# Substitutions in a nanobody against a bacterial ArsR-type protein

The starting design is a nanobody (VHH) that sits across helices, strands and loops of its target, a bacterial HTH arsR-type domain-containing protein.

Target sequence: MKSLLHPSLDTITVEQVLYALSEPTRLAIFKQLYACQQERNCSFFSDLGQKNNLSHHFKILRESGIIHVRIEGRQRFISLRQAELDKKFSGLLIAIYKNS

Starting design: QVQLQESGGGLVQPGSSLRLSCAASGFTFDDGDMHWVRQAPGKGPEWVSIIDEEGVVTNYATSVKGRFSISRDNPSKTLYLQMNSLRPEDSAVYYCARGLVFGDDSSNVDDDFDYRGQGTQVTVSS

The predicted pose of the binder on its target:
Amino acid sequence: MKSLLHPSLDTITVEQVLYALSEPTRLAIFKQLYACQQERNCSFFSDLGQKNNLSHHFKILRESGIIHVRIEGRQRFISLRQAELDKKFSGLLIAIYKNS
Amino acid sequence: QVQLQESGGGLVQPGSSLRLSCAASGFTFDDGDMHWVRQAPGKGPEWVSIIDEEGVVTNYATSVKGRFSISRDNPSKTLYLQMNSLRPEDSAVYYCARGLVFGDDSSNVDDDFDYRGQGTQVTVSS
């Protein structure tokens, strides 16, 4: 089964992470994923925006290396690439989470 | 404004093939999933297939798996459904649809999508 492409950790820059999280909706998605510590289907975020806007935001978050996206059936499931990002950017995600 | 316009339906014999097209405008086509949904007379809508924004991941309803193939051409903002080995039970109005699916497999398919087109009729008769 083919899967969506996610950037390899070595290509993710701090500039890309900061860009991805500079928009309020994407920051809210990040905060909810950080807090819940588990994979969620897209309905978990339904109160954060319209579906077309959420699709755009998930695409940016995936392409920036913040989230992993898995398609099962007709649904998308979203998780935070926290372990990888914490390894490359020690302390960055927790600092963003606590100060936002 | 969002517009989705399906075409390519028709009356065919069992075992035939058809290729449906869906022309999209008024939104960023390559930002999200596209779907095909069908509705037979007197029945509720049935989800048929999904394709991701890059055309890499596809999934199908069990009833069409192995016979139907979804594809997209993002530069032309066009979605396709190749339907092979058509059966009388495939007769329906076929719609392309846009949007994230918030419901599960048991939910009302109409509630899953923010937009869908007018549809194109496919009739498979012996």

Numbering runs sequentially along each chain and follows no antibody scheme. In the binder's CDR3, L100 and F102 lie against the target's helices, while V101 rests on target R74 and Q75. Acidic binder residues form salt bridges: D31 with target K59, D33 with R76, E53 with R62 and R76, and D112 with R74. CDR2 also reaches the target's N-terminus.

All structures and binding effects here are computed, not measured, and may be mistaken. Each variant is built on and compared with the working design, the best so far, and its substitutions are dropped unless stated otherwise.

## V101F+D105S

In CDR3, V101 packs against target R74 and Q75, and D105 only grazes R74. In this mutant, predicted binding is diminished. No reliable pose emerges. Phenylalanine may be too bulky for the valine's place, but its effect cannot be separated from that of D105S.

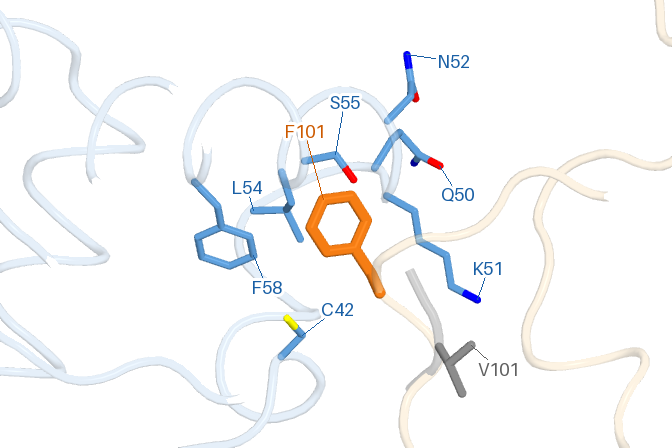
V101F laid onto the earlier pose near target K51, L54 and F58, with the old side chain gray, the new one orange and target residues blue. Throughout, dashed lines are the polar contacts of just the one model drawn; only those that persist from model to model count as bonds in the text.

## I50A

I50 in CDR2 lies against target R74. Under I50A, the computed affinity moves downward. The variant cannot be placed with confidence, but alanine is probably too short to support the arginine's hydrocarbon stem as isoleucine does.

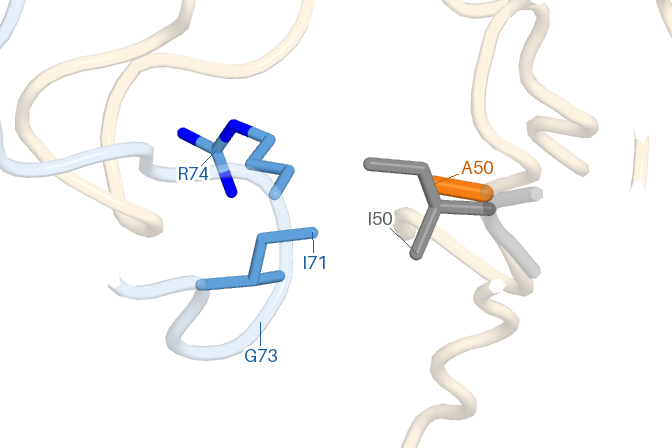
I50A with target I71, G73 and R74.

## V101P

Proline replaces the CDR3 valine that rests on target R74 and Q75. The predicted verdict is detrimental. The new contacts are uncertain. Proline restricts the backbone and removes its amide hydrogen, which may distort the loop between binder L100 and F102.

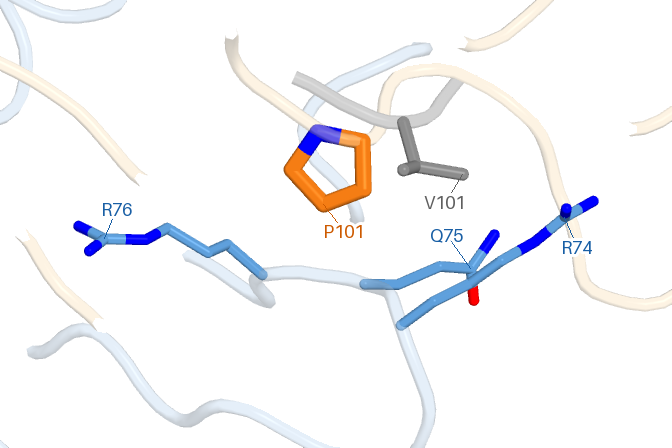
V101P with target R74, Q75 and R76.

## V57E+F102Y

V57 in CDR2 touches target S3, L4 and I71, while F102 in CDR3 covers target C42, S43, S46 and K51. Modelled binding is greatly diminished, and there is no dependable pose. A charge beside leucine and isoleucine could be costly, as could a hydroxyl on the packed ring.

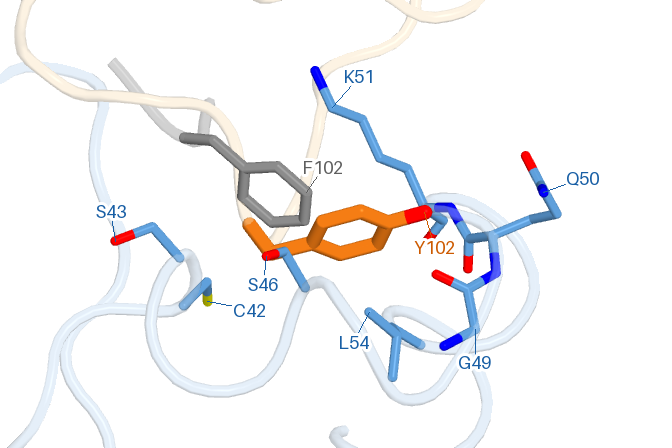
F102Y laid onto the earlier pose, with target C42, S43, S46 and K51.

## N59E

N59 in CDR2 hydrogen-bonds to the backbone of target G73. With glutamate there, the expected affinity falls. The pose is unresolved, though a plausible reason is that asparagine can donate a hydrogen bond to a backbone carbonyl and a carboxylate cannot.

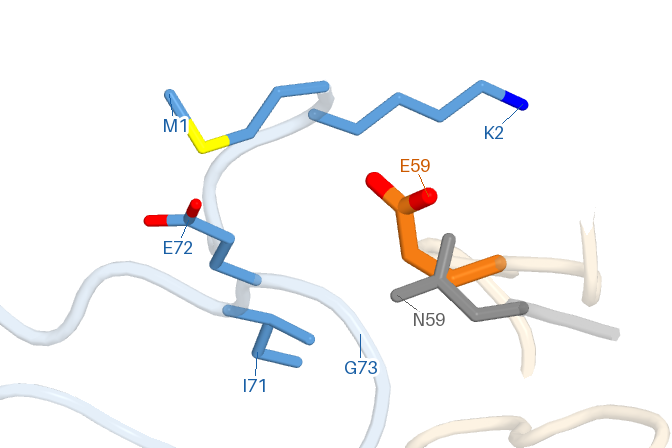
N59E with target I71, E72 and G73.

## L100W+D105S

L100 in CDR3 nestles among target C42, L54, S55 and F58, and its backbone hydrogen-bonds to K51. Binder D105 skims target R74. The pair is computed to be detrimental and yields no trustworthy pose. Tryptophan's double ring may overfill the site, although D105S could also contribute.

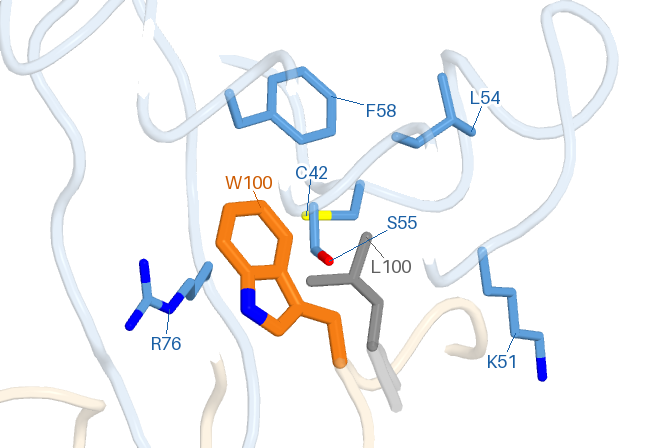
L100W with target C42, L54, S55 and F58.

## I50V+F102S

Both side chains shrink: binder I50, which contacts target R74, and binder F102, which contacts target C42, S43, S46 and K51. This mutant's predicted binding is sharply diminished. Its placement is uncertain. Losing the ring's broad packing surface is a likely cost, and the shorter valine may add to it.

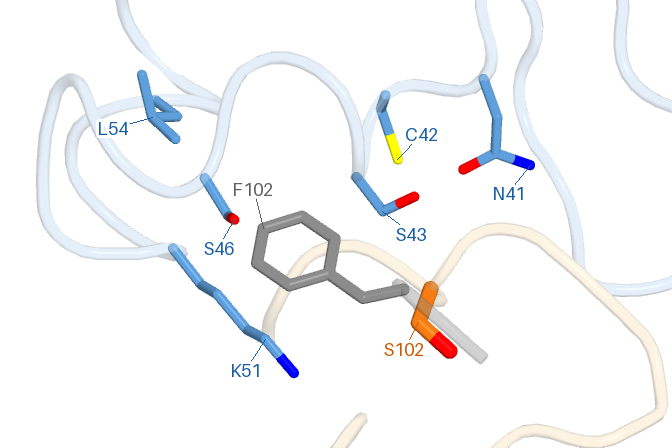
F102S with target C42, S43, S46 and K51.

## L100Y+D112E

Binder L100 occupies the patch formed by target C42, L54, S55 and F58, and D112 in CDR3 forms a salt bridge with target R74. Both bond to target K51 through their backbones. Under L100Y+D112E, the predicted affinity moves upward, and this becomes the working design.

Y100 packs against target C42, S55, F58 and R76 and hydrogen-bonds to R76. E112 keeps the salt bridge, while binder D111 takes over backbone bonding to K51. The gain may come from tyrosine's new bond, glutamate's longer reach, or both.

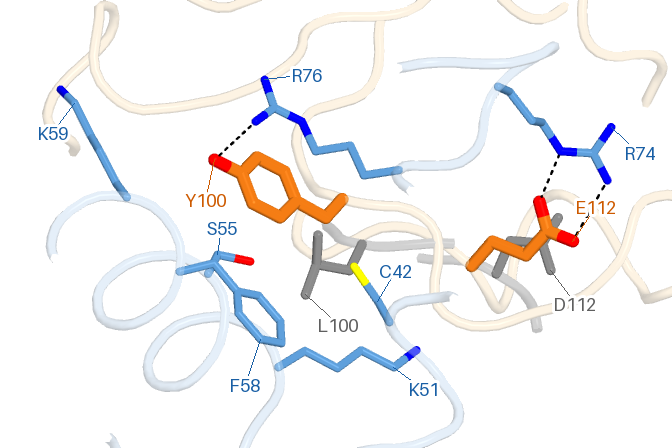
L100Y+D112E with target C42, K51, F58, R74 and R76.

## I50V+D104I

In the working design, I50 leans on target R74, and D104 in CDR3 lightly brushes target R74 and Q75. The modelled verdict is strongly detrimental. With no reliable pose the cause is unclear, but trimming the support for R74 or making a polar loop position hydrophobic might be responsible.

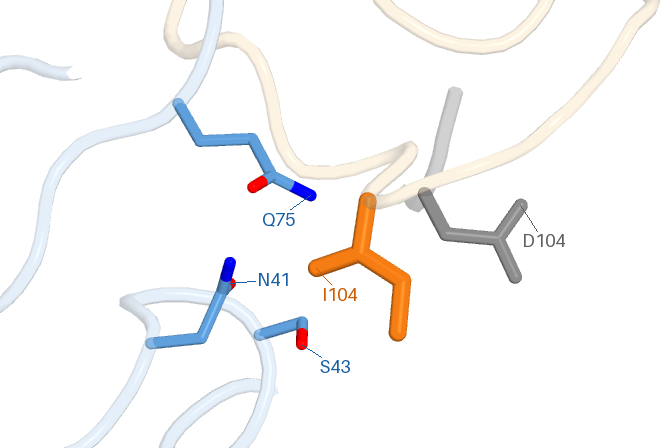
D104I with target N41, S43 and Q75.

## H35A+V109I

H35 in CDR1 and V109 in CDR3 each make only marginal contact with target R74. Computed binding is much diminished in this mutant. Neither new residue holds a target contact. Despite some gains elsewhere, binder W47, I50 and V57 lose packing against target G73, R74 and L4, respectively. One or both original residues may help shape the binding surface.

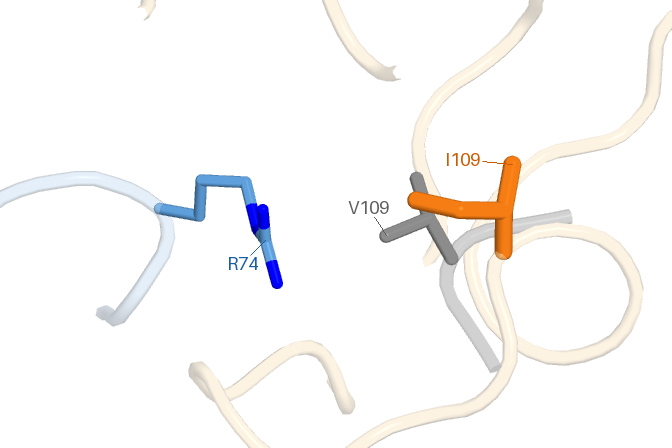
V109I with target R74.

## Y100L+D110L

Binder Y100 touches target C42, S55, F58 and R76, with a hydrogen bond to R76. D110 in CDR3 has no lasting target contact. Under this pair, the modelled affinity rises, and the variant becomes the working design, with E112 retained.

L100 packs against target C42, K51, L54, S55 and F58. The backbones of binder L100 and E112 bond to K51 in place of D111's. L110 has no stable contact, so any contribution is probably indirect, perhaps through loop shape or charge. The paired change does not establish that leucine beats tyrosine at position 100.

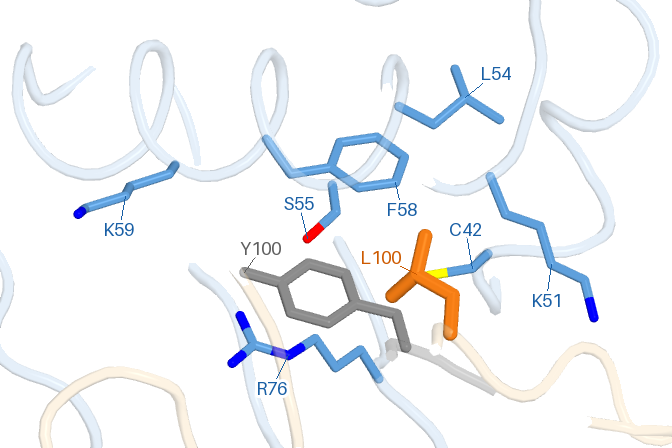
Y100L with target C42, K51, L54, F58 and R76.

## D114S

D114 in CDR3 rests against target K51. The substitution is predicted to be beneficial and joins the working design. S114 only grazes target K51 and N52, and binder V56 loses its packing against target K2. These contacts do not explain the gain; a small, neutral side chain may let the loop settle more easily.

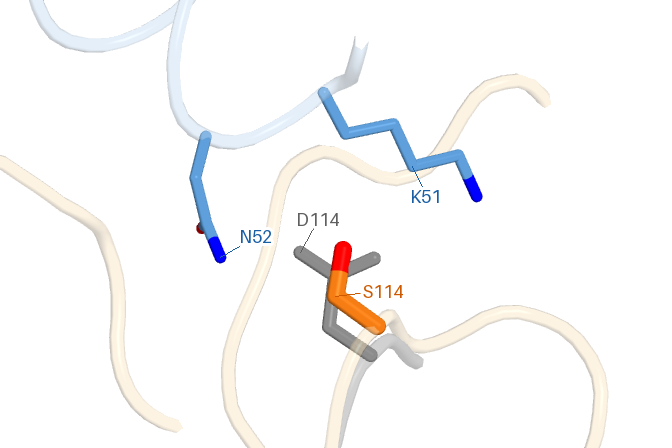
D114S with target K51 and N52.

## F102T

The ring of binder F102 spans target C42, S43, S46 and K51. In the threonine mutant, expected binding is severely diminished. T102 retains only the S43 contact, and binder L100 loses its packing against target S55. A short, branched side chain apparently cannot cover this helical surface.

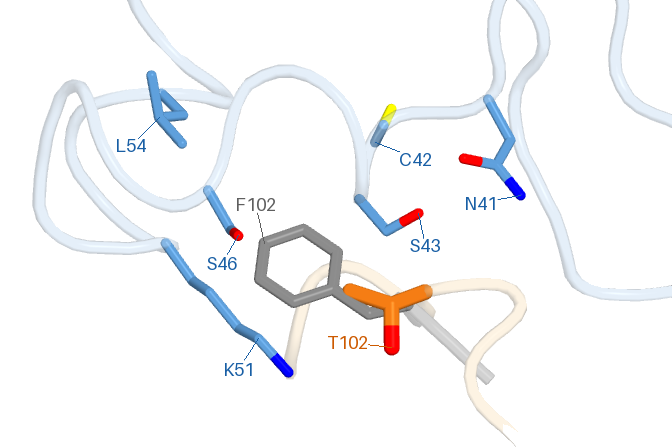
F102T with target C42, S43, S46 and K51.

## F102Y+Y115A

Binder F102 lies on target C42, S43, S46 and K51, while Y115 in CDR3 both packs against and hydrogen-bonds to target N52. Under these substitutions, the predicted affinity moves downward. Y102 keeps the same partners, but A115 lets go of N52, which binder R98 now touches. Losing Y115 is a plausible cause, though the hydroxyl at 102 may also carry a cost.

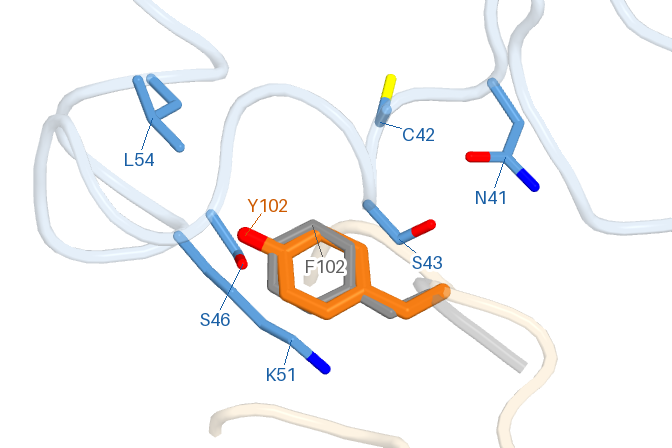
F102Y with target C42, S43, S46 and K51.

## N59Q+S114Y

Binder N59 bonds to the backbone of target G73, and binder S114 is just within reach of target K51 and N52. The computed verdict is highly detrimental. Q59 touches G73 without the hydrogen bond, and Y114 scarcely meets target Q50 and N52. Binder Y115 loses its bond to N52, and binder L100 its packing against K51. Glutamine may be too long for the backbone bond, and tyrosine may displace its neighbours.

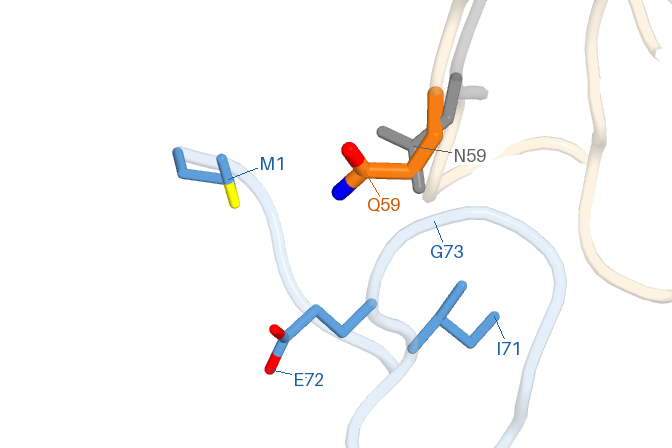
N59Q with target I71, E72 and G73.

## D52I

D52 in CDR2 sits against target L4. Predicted binding is greatly diminished in the isoleucine mutant. I52 contacts target I71 instead, and binder D31 and L100 lose their backbone bond and packing, respectively, with target S55. The branched hydrophobic side chain may shift how the nanobody sits, with effects beyond CDR2.

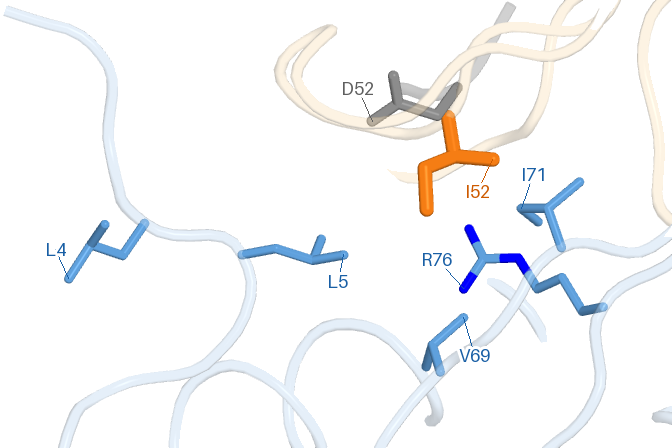
D52I with target L4, I71 and R76.

## D31L+N59S

D31 in CDR1 packs against and hydrogen-bonds to target H56, and its backbone bonds to target S55. Binder N59 bonds to target G73. Under D31L+N59S, the computed affinity drops steeply. L31 has no persistent contact, and S59 merely brushes target I71 and G73. Lost hydrogen bonds at either site could account for the decline.

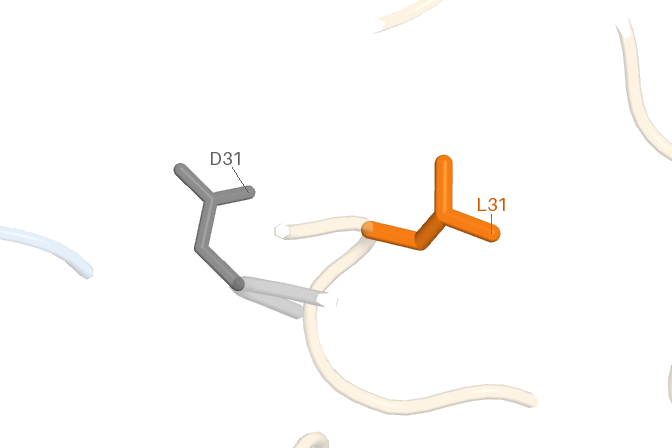
D31L with the old binder laid onto the new pose and no target residue close enough to draw.

## F102Y+S114L

Binder F102 covers target C42, S43, S46 and K51, while binder S114 skims target K51 and N52. The pair is predicted to be strongly detrimental. Y102 keeps only S46 and K51. L114 packs against N52, but binder L100 loses its backbone bond to K51 and its packing against target S55. The added bulk at either position may unseat CDR3.

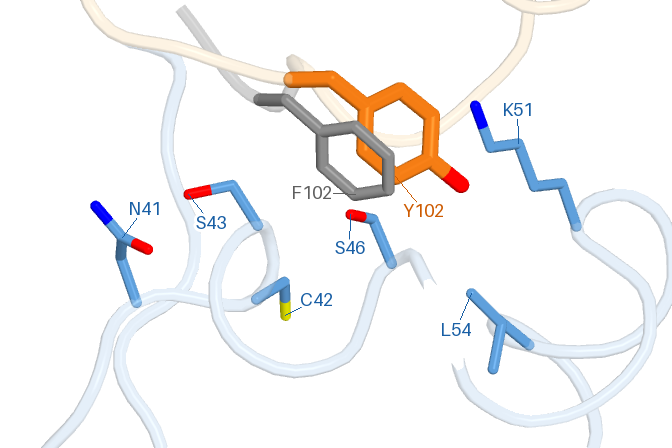
F102Y with target C42, S43, S46 and K51.

## The final design

The best design overall is the working design after D114S. It differs from the start by D110L+D112E+D114S, with leucine back at position 100, and is predicted to bind far better.

Final design: QVQLQESGGGLVQPGSSLRLSCAASGFTFDDGDMHWVRQAPGKGPEWVSIIDEEGVVTNYATSVKGRFSISRDNPSKTLYLQMNSLRPEDSAVYYCARGLVFGDDSSNVLDEFSYRGQGTQVTVSS

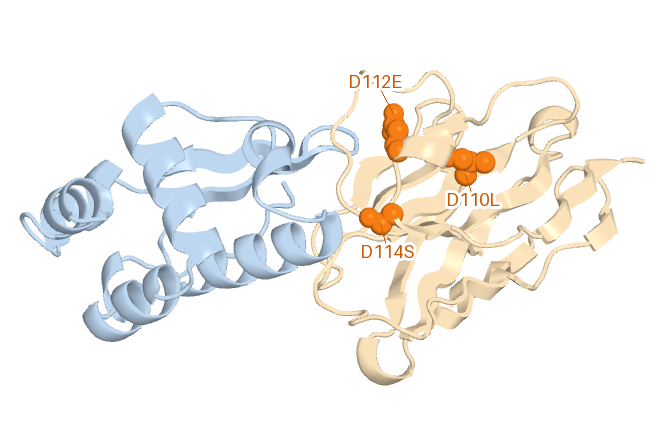
The whole final complex, with the target pale blue, the binder pale orange and the side chains that differ from the start as orange spheres.

## What this target wants from a binder

The predictions favor a hydrophobic CDR3 segment: leucine or possibly tyrosine at 100 against target C42 and F58, valine at 101 against target R74 and Q75, and phenylalanine at 102 across target C42, S43, S46 and K51. Binder W47 and I50 support target R74, and binder V57 covers target L4 and I71.

Around this packing, the favored design meets the target's arginines with acids: D33 pairs with R76, E53 with R62 and R76, E54 with R62, and E112 with R74. Binder D31, N59 and Y115 hydrogen-bond to target H56, G73 and N52, respectively. Serine is preferred at binder position 114, whereas L110 and E112 have support only from paired substitutions.

The predictions argue against a small residue at binder position 102, alanine at 50, proline at 101, isoleucine at 52 and glutamate at 59. Tyrosine at 102, tryptophan at 100 and bulky residues at 101 or 114 also look best avoided, although each appears only alongside another substitution.